User: The target is a RES domain-containing protein from Streptomycetaceae.

Target sequence: MSPTLVGLEAGTELWRCHETAYCCTEFNPVTAHSHFGGSRFDGTAEDPYPYLYAALEPTTTLAEVLLRDMEFTWPAGTRQVPWAKAAIRSLSKLRVTEDLTLVRLVKEEDLAGVFQNSWLLETDGPGYAQTRAWAREIRRQAPEAQGLLWESRRHRDRRALVLFGDRCGAEPLKAVPGYAHNLGTFEGASVANELLAPLRAVIVPPGMRM

Starting minibinder: SLLEAFLVMALPYVRHLKRLVEKAEETGDYSEENRNEIAHAIQVIAELTKNFIESLERELEERRR

A model of the two together, with the target as the first chain:
């Protein structure tokens, strides 16, 4: 396979939607179950790398985290993000501290270079055992890559990324002060709802309904 | 509170609608895409307001019991 490589320069700003209980720069060390749960490119028992998901834009990381399993229903209406899902999370801004090399999975040629097609980026949870197996093979074929950069499933024409904690330096990311929003607060939920409005989604606080 | 919950949902859509209208006025662009997004924001605000009023009416009726 011929993975396409792209640079992510030091100083690049990223956004992460993460559980408030964990620092926004903390990599997740928990390996995904081989057949159930987890996300598209998590570390596995076969390749147990710590991982950190982020996006280049704040709406993108919110869509990737909060809208992953949210479908429009008939008759069509605004997607309602449950309060319990949003309220445990924060939106944070990060800055990259070192030049990173990522495998790009954006163009059809990028996908073909790793013997894949749109399925790798478009499949949902039942396919994640296989997408993680492909991440494992891509990591083998591109040992210099510190992560993957791809077109977001839930925010098309926008970029999501994952960093491999075993391939990054001691502090590959720093928090940018003044941009954190706790989604369990009035202020934070309002910020998130403003960012989600173009995607026809809304976080629904207790005591209200659509 | 019920008011806070309403505002967390409704104010973002009011701000979104304001930005859409301001952009359309600034650029003169009233494309079908822009009009559809404006109409959607108005529909959501209207639905949220209706549901808020219904929730207030239920709360007031419960307090009378």
């Amino acid at each position: 396979m011929s993975p396409t490589l792209v640079g992510l320069e030091a100083g690049t700003e990223l956004w992460r939607c993460h559980e408030t209980a964990y620092c926004c720069t903390e990599f997740n060390p928990v390996t995904a179950h081989s057949h159930f749960g987890g996300s598209r490119f998590d570390g596995t028992a076969e390749d147990p790398y710590p991982y950190l998901y982020a996006a280049l834009e704040p709406t993108t990381t919110l869509a990737e985290v909060l809208l992953r399993d949210m479908e429009f229903t008939w008759p069509a209406g605004t997607r309602q993000v449950p309060w319990a899902k949003a309220a445990i999370r924060s939106l944070s801004k990060l800055r990259v501290t070192e030049d990173l090399t990522l495998v790009r999975l954006v163009k059809e040629e990028d996908l073909a270079g790793v013997f894949q097609n749109s399925w790798l980026l478009e499949t949902d949870g039942p396919g994640y055992a296989q997408t993680r197996a492909w991440a494992r093979e891509i990591r083998r074929q591109a040992p210099e890559a510190q992560g993957l950069l791809w077109e977001s499933r839930r925010h098309r024409d926008r970029r999501a990324l994952v960093l491999f904690g075993d391939r990054c330096g001691a502090e590959p990311l720093k928090a940018v002060p003044g941009y954190a929003h706790n989604l369990g607060t009035f202020e934070g939920a309002s910020v998130a709802n403003e960012l989600l409005a173009p995607l026809r989604a809304v976080i629904v606080p207790p005591g209200m309904r659509m | 509170s019920l008011l806070e919950a309403f505002l967390v949902m409704a104010l973002p859509y009011v701000r979104h609608l304001k930005r859409l209208v301001e952009k359309a006025e600034e650029t003169g662009d009233y494309s079908e895409e822009n009009r559809n997004e404006i109409a959607h924001a108005i529909q959501v605000i209207a639905e949220l307001t209706k549901n808020f009023i219904e929730s207030l009416e239920r709360e007031l009726e419960e307090r009378r019991r």

All structures and binding changes here are computed predictions, unconfirmed by measurement. In the first round, does the binder replacement S55Q weaken binding?

Reply: No, it is predicted to strengthen it greatly. S55, on the binder's second helix, has no stable partner, whereas Q55 rests against target M208 and hydrogen-bonds to the backbone of target R209. Glutamine's extra length probably brings its amide within reach. Elsewhere, binder A5 gains target G207 and binder M9 loses target M210. This design becomes the reference, on which further replacements are made.

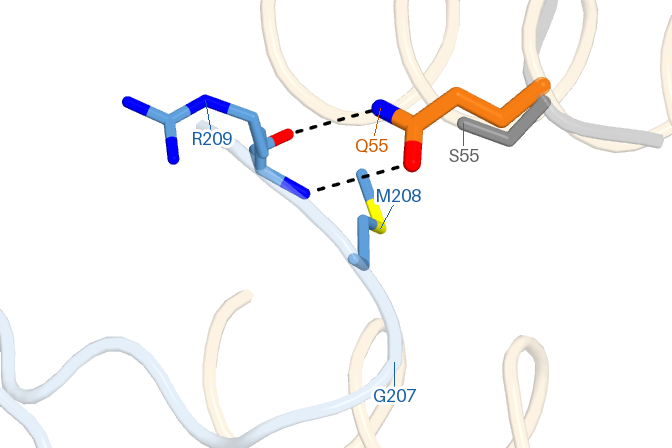
S55Q beside target G207, M208 and R209, with the old side chain gray, the new one orange and the target's residues blue. Here and below, any dashes link polar atoms that lie close in one sampled model; the text counts only contacts that most of the models share.

User: Say what E4W, A5L and R15W together do to the interaction with the target.

Reply: They are predicted to loosen it sharply, so the reference stays. On its first helix, E4 touches target F186, A5 fits against target P205, G207 and M208, and R15 meets target E194. The variant cannot be placed reliably. Added bulk may crowd this face, though no single replacement can be blamed.

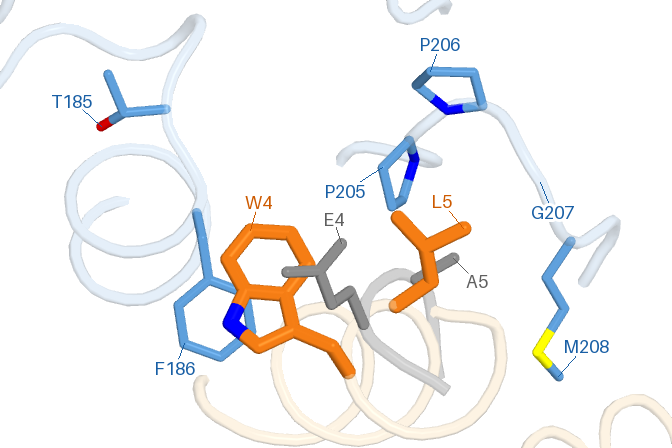
A5L and E4W overlaid on the reference pose, near target F186 and P205 through M208.

User: What do H40W and Q55D do to binding?

Reply: They weaken predicted binding severely and are dropped. Binder H40 hydrogen-bonds to target T78 and leans on R200, while binder Q55 holds target M208 and R209. The new contacts are uncertain. Aspartate is shorter than glutamine and lacks its hydrogen-bond donor, which could matter, but the tryptophan may contribute too.

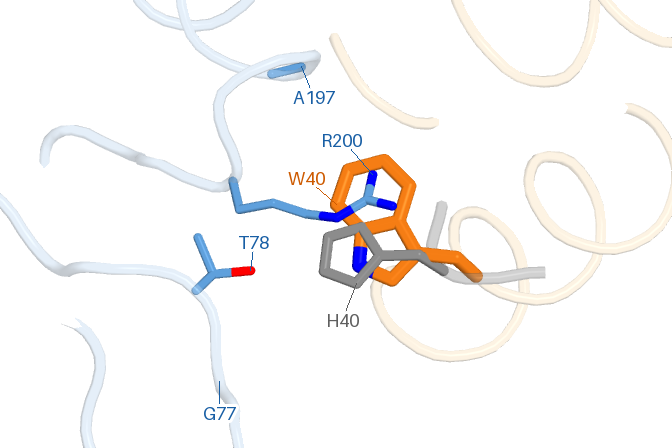
H40W with target G77, T78, A197 and R200.

User: True or false: with N51E and Q55W, the binder no longer binds as well as the reference.

Reply: True, it is predicted to bind far less well, so neither is kept. Binder N51 and Q55 hydrogen-bond to the target backbone at M210 and R209, respectively. No dependable arrangement emerges for the variant; two larger side chains may fit this loop poorly.

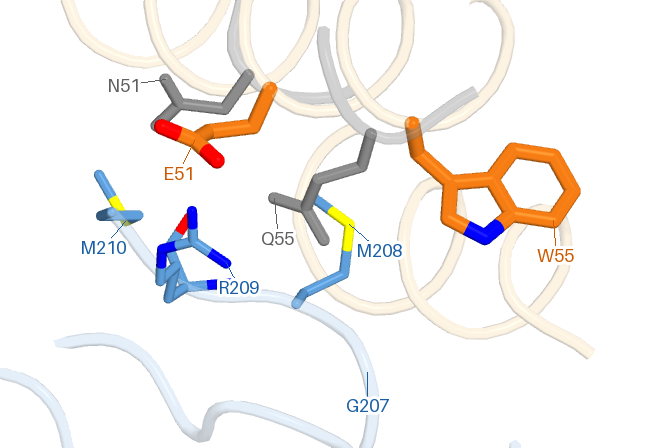
Q55W and N51E beside target G207 through M210.

User: Verdict on Y13N?

Reply: Detrimental in the prediction, and the reference stands. Y13, on the binder's first helix, lies against target A197, which N13 only grazes. Binder L7, N51 and F52 also lose their respective contacts with target F186, M210 and M208. Asparagine may be too short here, letting the binder shift.

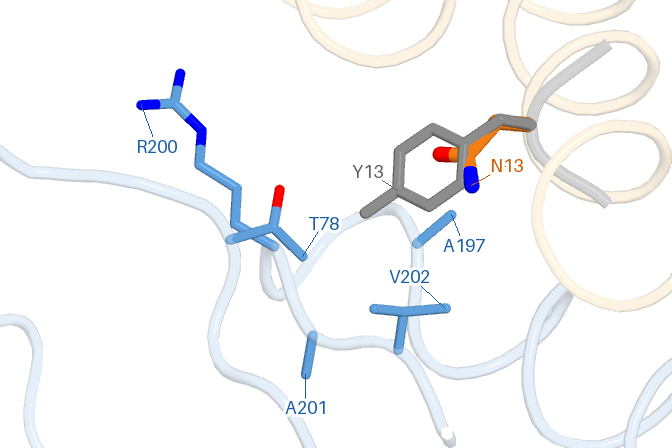
Y13N near target A197, R200 and V202.

User: Does F52D weaken binding?

Reply: Yes, predicted binding falls steeply, so F52 stays. Its ring, on the binder's second helix, sits against target M208, while the variant has no trustworthy placement. A small, charged side chain is probably a poor partner for that nonpolar methionine.

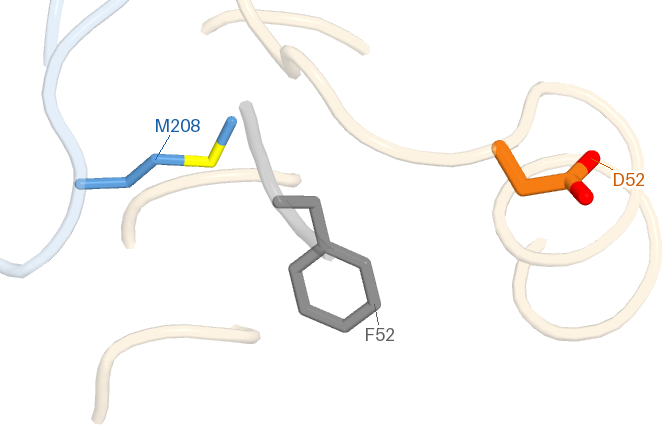
F52D overlaid on the reference pose, beside target M208.

User: Say what S1E, E4L and R15N do to the interaction.

Reply: They loosen the modelled interaction greatly and are discarded. Binder S1 only brushes target P206, while binder E4 and R15 meet target F186 and E194. The new contacts are unresolved. Losing a long, positive side chain beside acidic E194 could hurt, but that replacement is not tested alone.

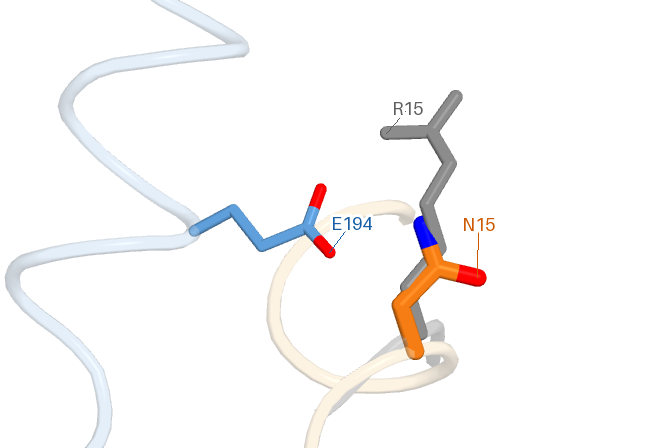
R15N beside target E194.

User: What does N51M do to binding?

Reply: It is predicted to weaken binding greatly, leaving the reference unchanged. Binder N51 hydrogen-bonds to the backbone of target M210, and the variant finds no convincing fit. A longer, nonpolar side chain may be awkward beside this exposed backbone.

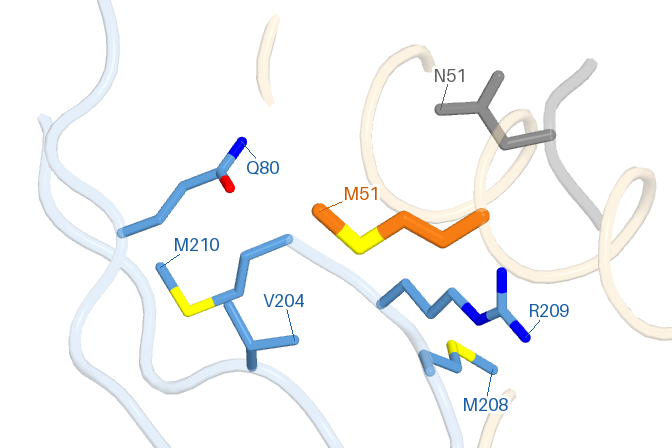
N51M among target Q80, V204, M208, R209 and M210.

User: True or false: with N34P and R58E, the binder no longer binds as well as the reference.

Reply: False; it is predicted to bind better, and both enter the reference. Binder position 34 has no lasting target contact before or after. R58 has none either, but E58 forms a salt bridge with target R209. Complementing that positive charge is a plausible explanation, although the two replacements are not separated. Binder H40 gains contact with target G77, and binder Q55 now also rests against R209. Binder L7 leaves target F186, and binder N51 loses its hydrogen bond, suggesting that bond is dispensable.

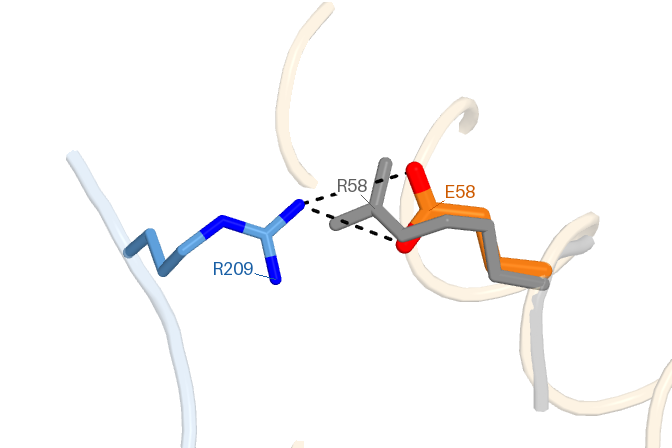
R58E beside target R209.

User: Verdict on V8G, R19N and L48Q?

Reply: Strongly detrimental, as computed, so none is kept. Binder V8 nestles among target F186, A189 and P205, with a backbone hydrogen bond to N193. Binder R19 forms a salt bridge with target E194, and binder L48 covers target M210. The variant's position is unclear, but removing two nonpolar side chains and a charge probably costs several footholds at once.

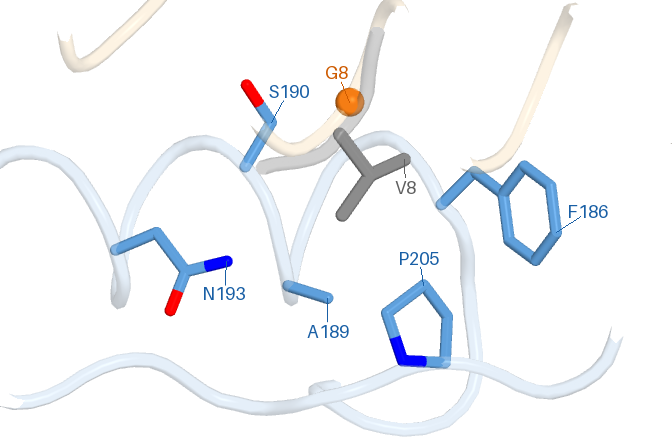
V8G overlaid on the reference pose, near target F186, A189, N193 and P205.

User: Does N51D weaken binding?

Reply: No, predicted binding looks unaffected, and the reference keeps N51. Both side chains only skim target M208, R209 and M210, though binder H40 stops resting on target G77. Aspartate is polar and close to asparagine in size, which may explain why it is tolerated where methionine is not.

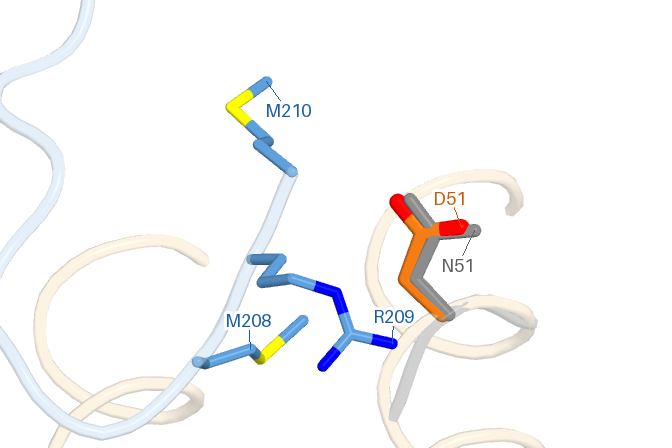
N51D beside target M208, R209 and M210.

User: Say what F6V, M9W and H40T do to the interaction.

Reply: They are expected to loosen it drastically and are set aside. Binder F6 touches target M208, binder M9 lies among target V202, V204, P205 and M208, and binder H40 engages target G77 and R200. Tryptophan may overfill the space around M9, but with three replacements and no reliable structure, that is a guess.

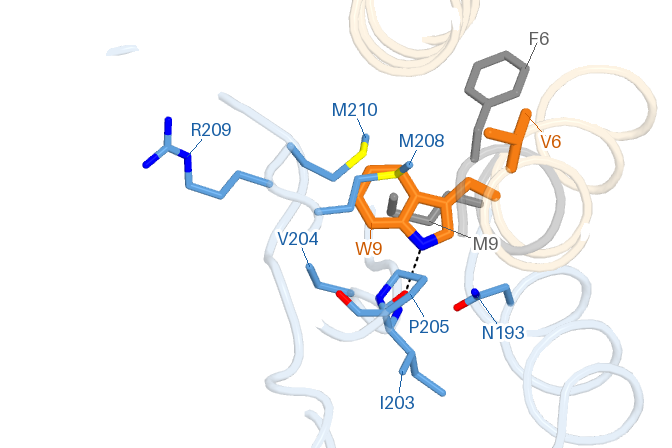
M9W and F6V near target V204, P205, M208 and M210.

User: What do Y13Q, E47Q and N51S do to binding?

Reply: They strengthen predicted binding, and all three join the reference. Binder S51 hydrogen-bonds to the backbone of target R209, where N51 made only glancing contact. Binder Q47 just reaches target M210, whereas E47 had no steady partner. Binder Q13 trades tyrosine's contact with target A197 for a faint touch on A197 and V202, and binder H40 loses target G77. Serine's compact hydroxyl may suit the loop, but the credit belongs to the set.

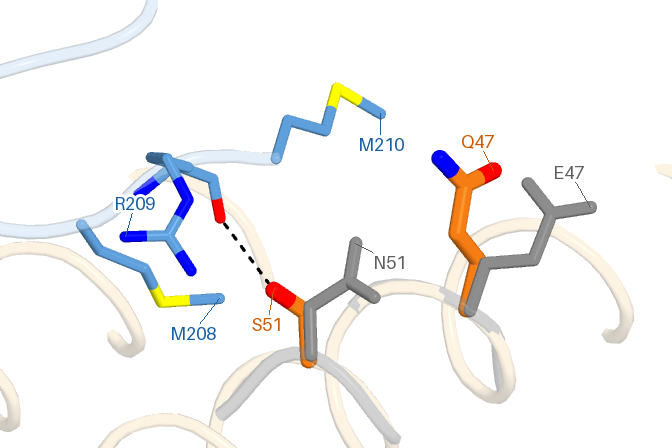
N51S and E47Q beside target M208, R209 and M210.

User: True or false: with A5F and H40W, the binder no longer binds as well as the reference.

Reply: True, it is predicted to bind less well, so the reference holds. Binder A5 touches target G207 and M208, while F5 touches F186, P205, P206 and M208. Binder W40 keeps target R200 and adds G77. Binder Q47 and S51 settle against target M210, and binder Q55 gains a hydrogen bond to the backbone of target G207. However, binder F6 and F52 both lose M208. That may outweigh the gains, though the contacts alone do not settle it.

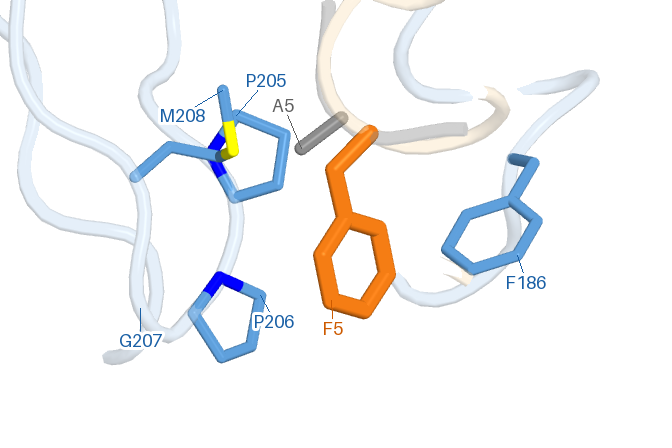
A5F near target F186 and P205 through M208.

User: Verdict on E4R, R15M and H40S?

Reply: Heavily detrimental in the prediction, so they are not adopted. Binder E4 hardly reaches target F186, while binder R15 and H40 lie against target E194 and R200. The variant has no credible bound arrangement. Again a set that removes R15 fares badly, hinting that its charge matters without proving it.

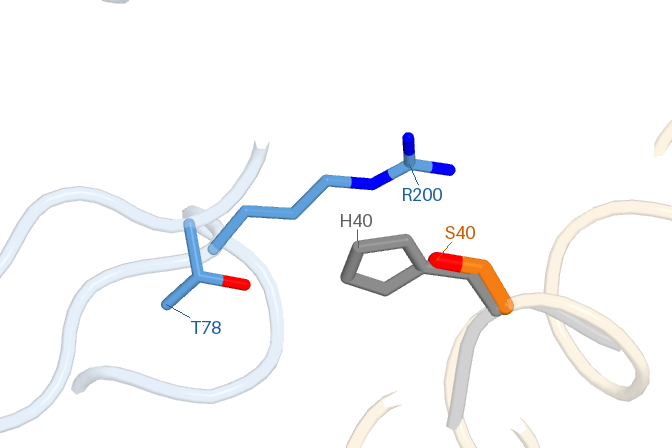
H40S overlaid on the reference pose, near target T78 and R200.

User: Which design comes out best, and what does this target want from a binder?

Reply: The best carries Y13Q, N34P, E47Q, N51S, S55Q and R58E. It is predicted to bind far better than the start, with a confidently modelled interface.

Final sequence: SLLEAFLVMALPQVRHLKRLVEKAEETGDYSEEPRNEIAHAIQVIAQLTKSFIEQLEEELEERRR

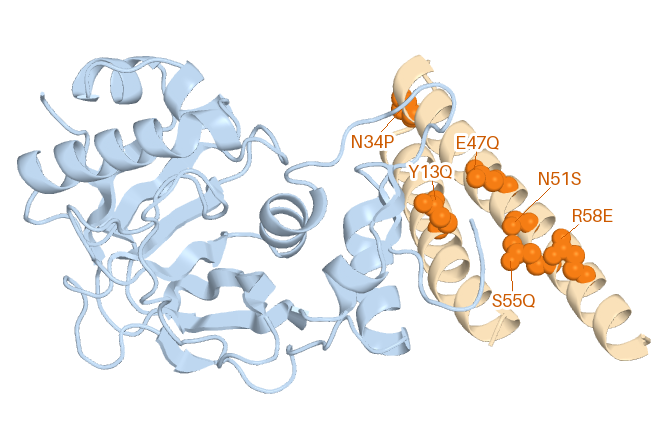
The final complex, with the target pale blue, the binder pale orange and side chains that differ from the start as orange spheres.

The predictions favor nonpolar side chains around target M208, supplied by binder L2, A5, F6, M9 and F52, with the clearest evidence for F52. Binder V8 and L48 extend that surface to target F186 and M210, while binder P12 and H16 lie along target S190 to P198.

At target R209, they favor glutamine at binder position 55 to reach the backbone. A small polar residue at 51 and glutamate at 58 also appear suitable, though their gains come in combinations. The best design retains complementary charges too, with binder R15 and R19 at target E194 and binder E37 at target R200.

On the binder, the predictions disfavor aspartate at 52, methionine at 51 and asparagine at 13. Combined replacements also caution, less directly, against bulk at 5 or 9, glycine at 8, and giving up R15 or H40.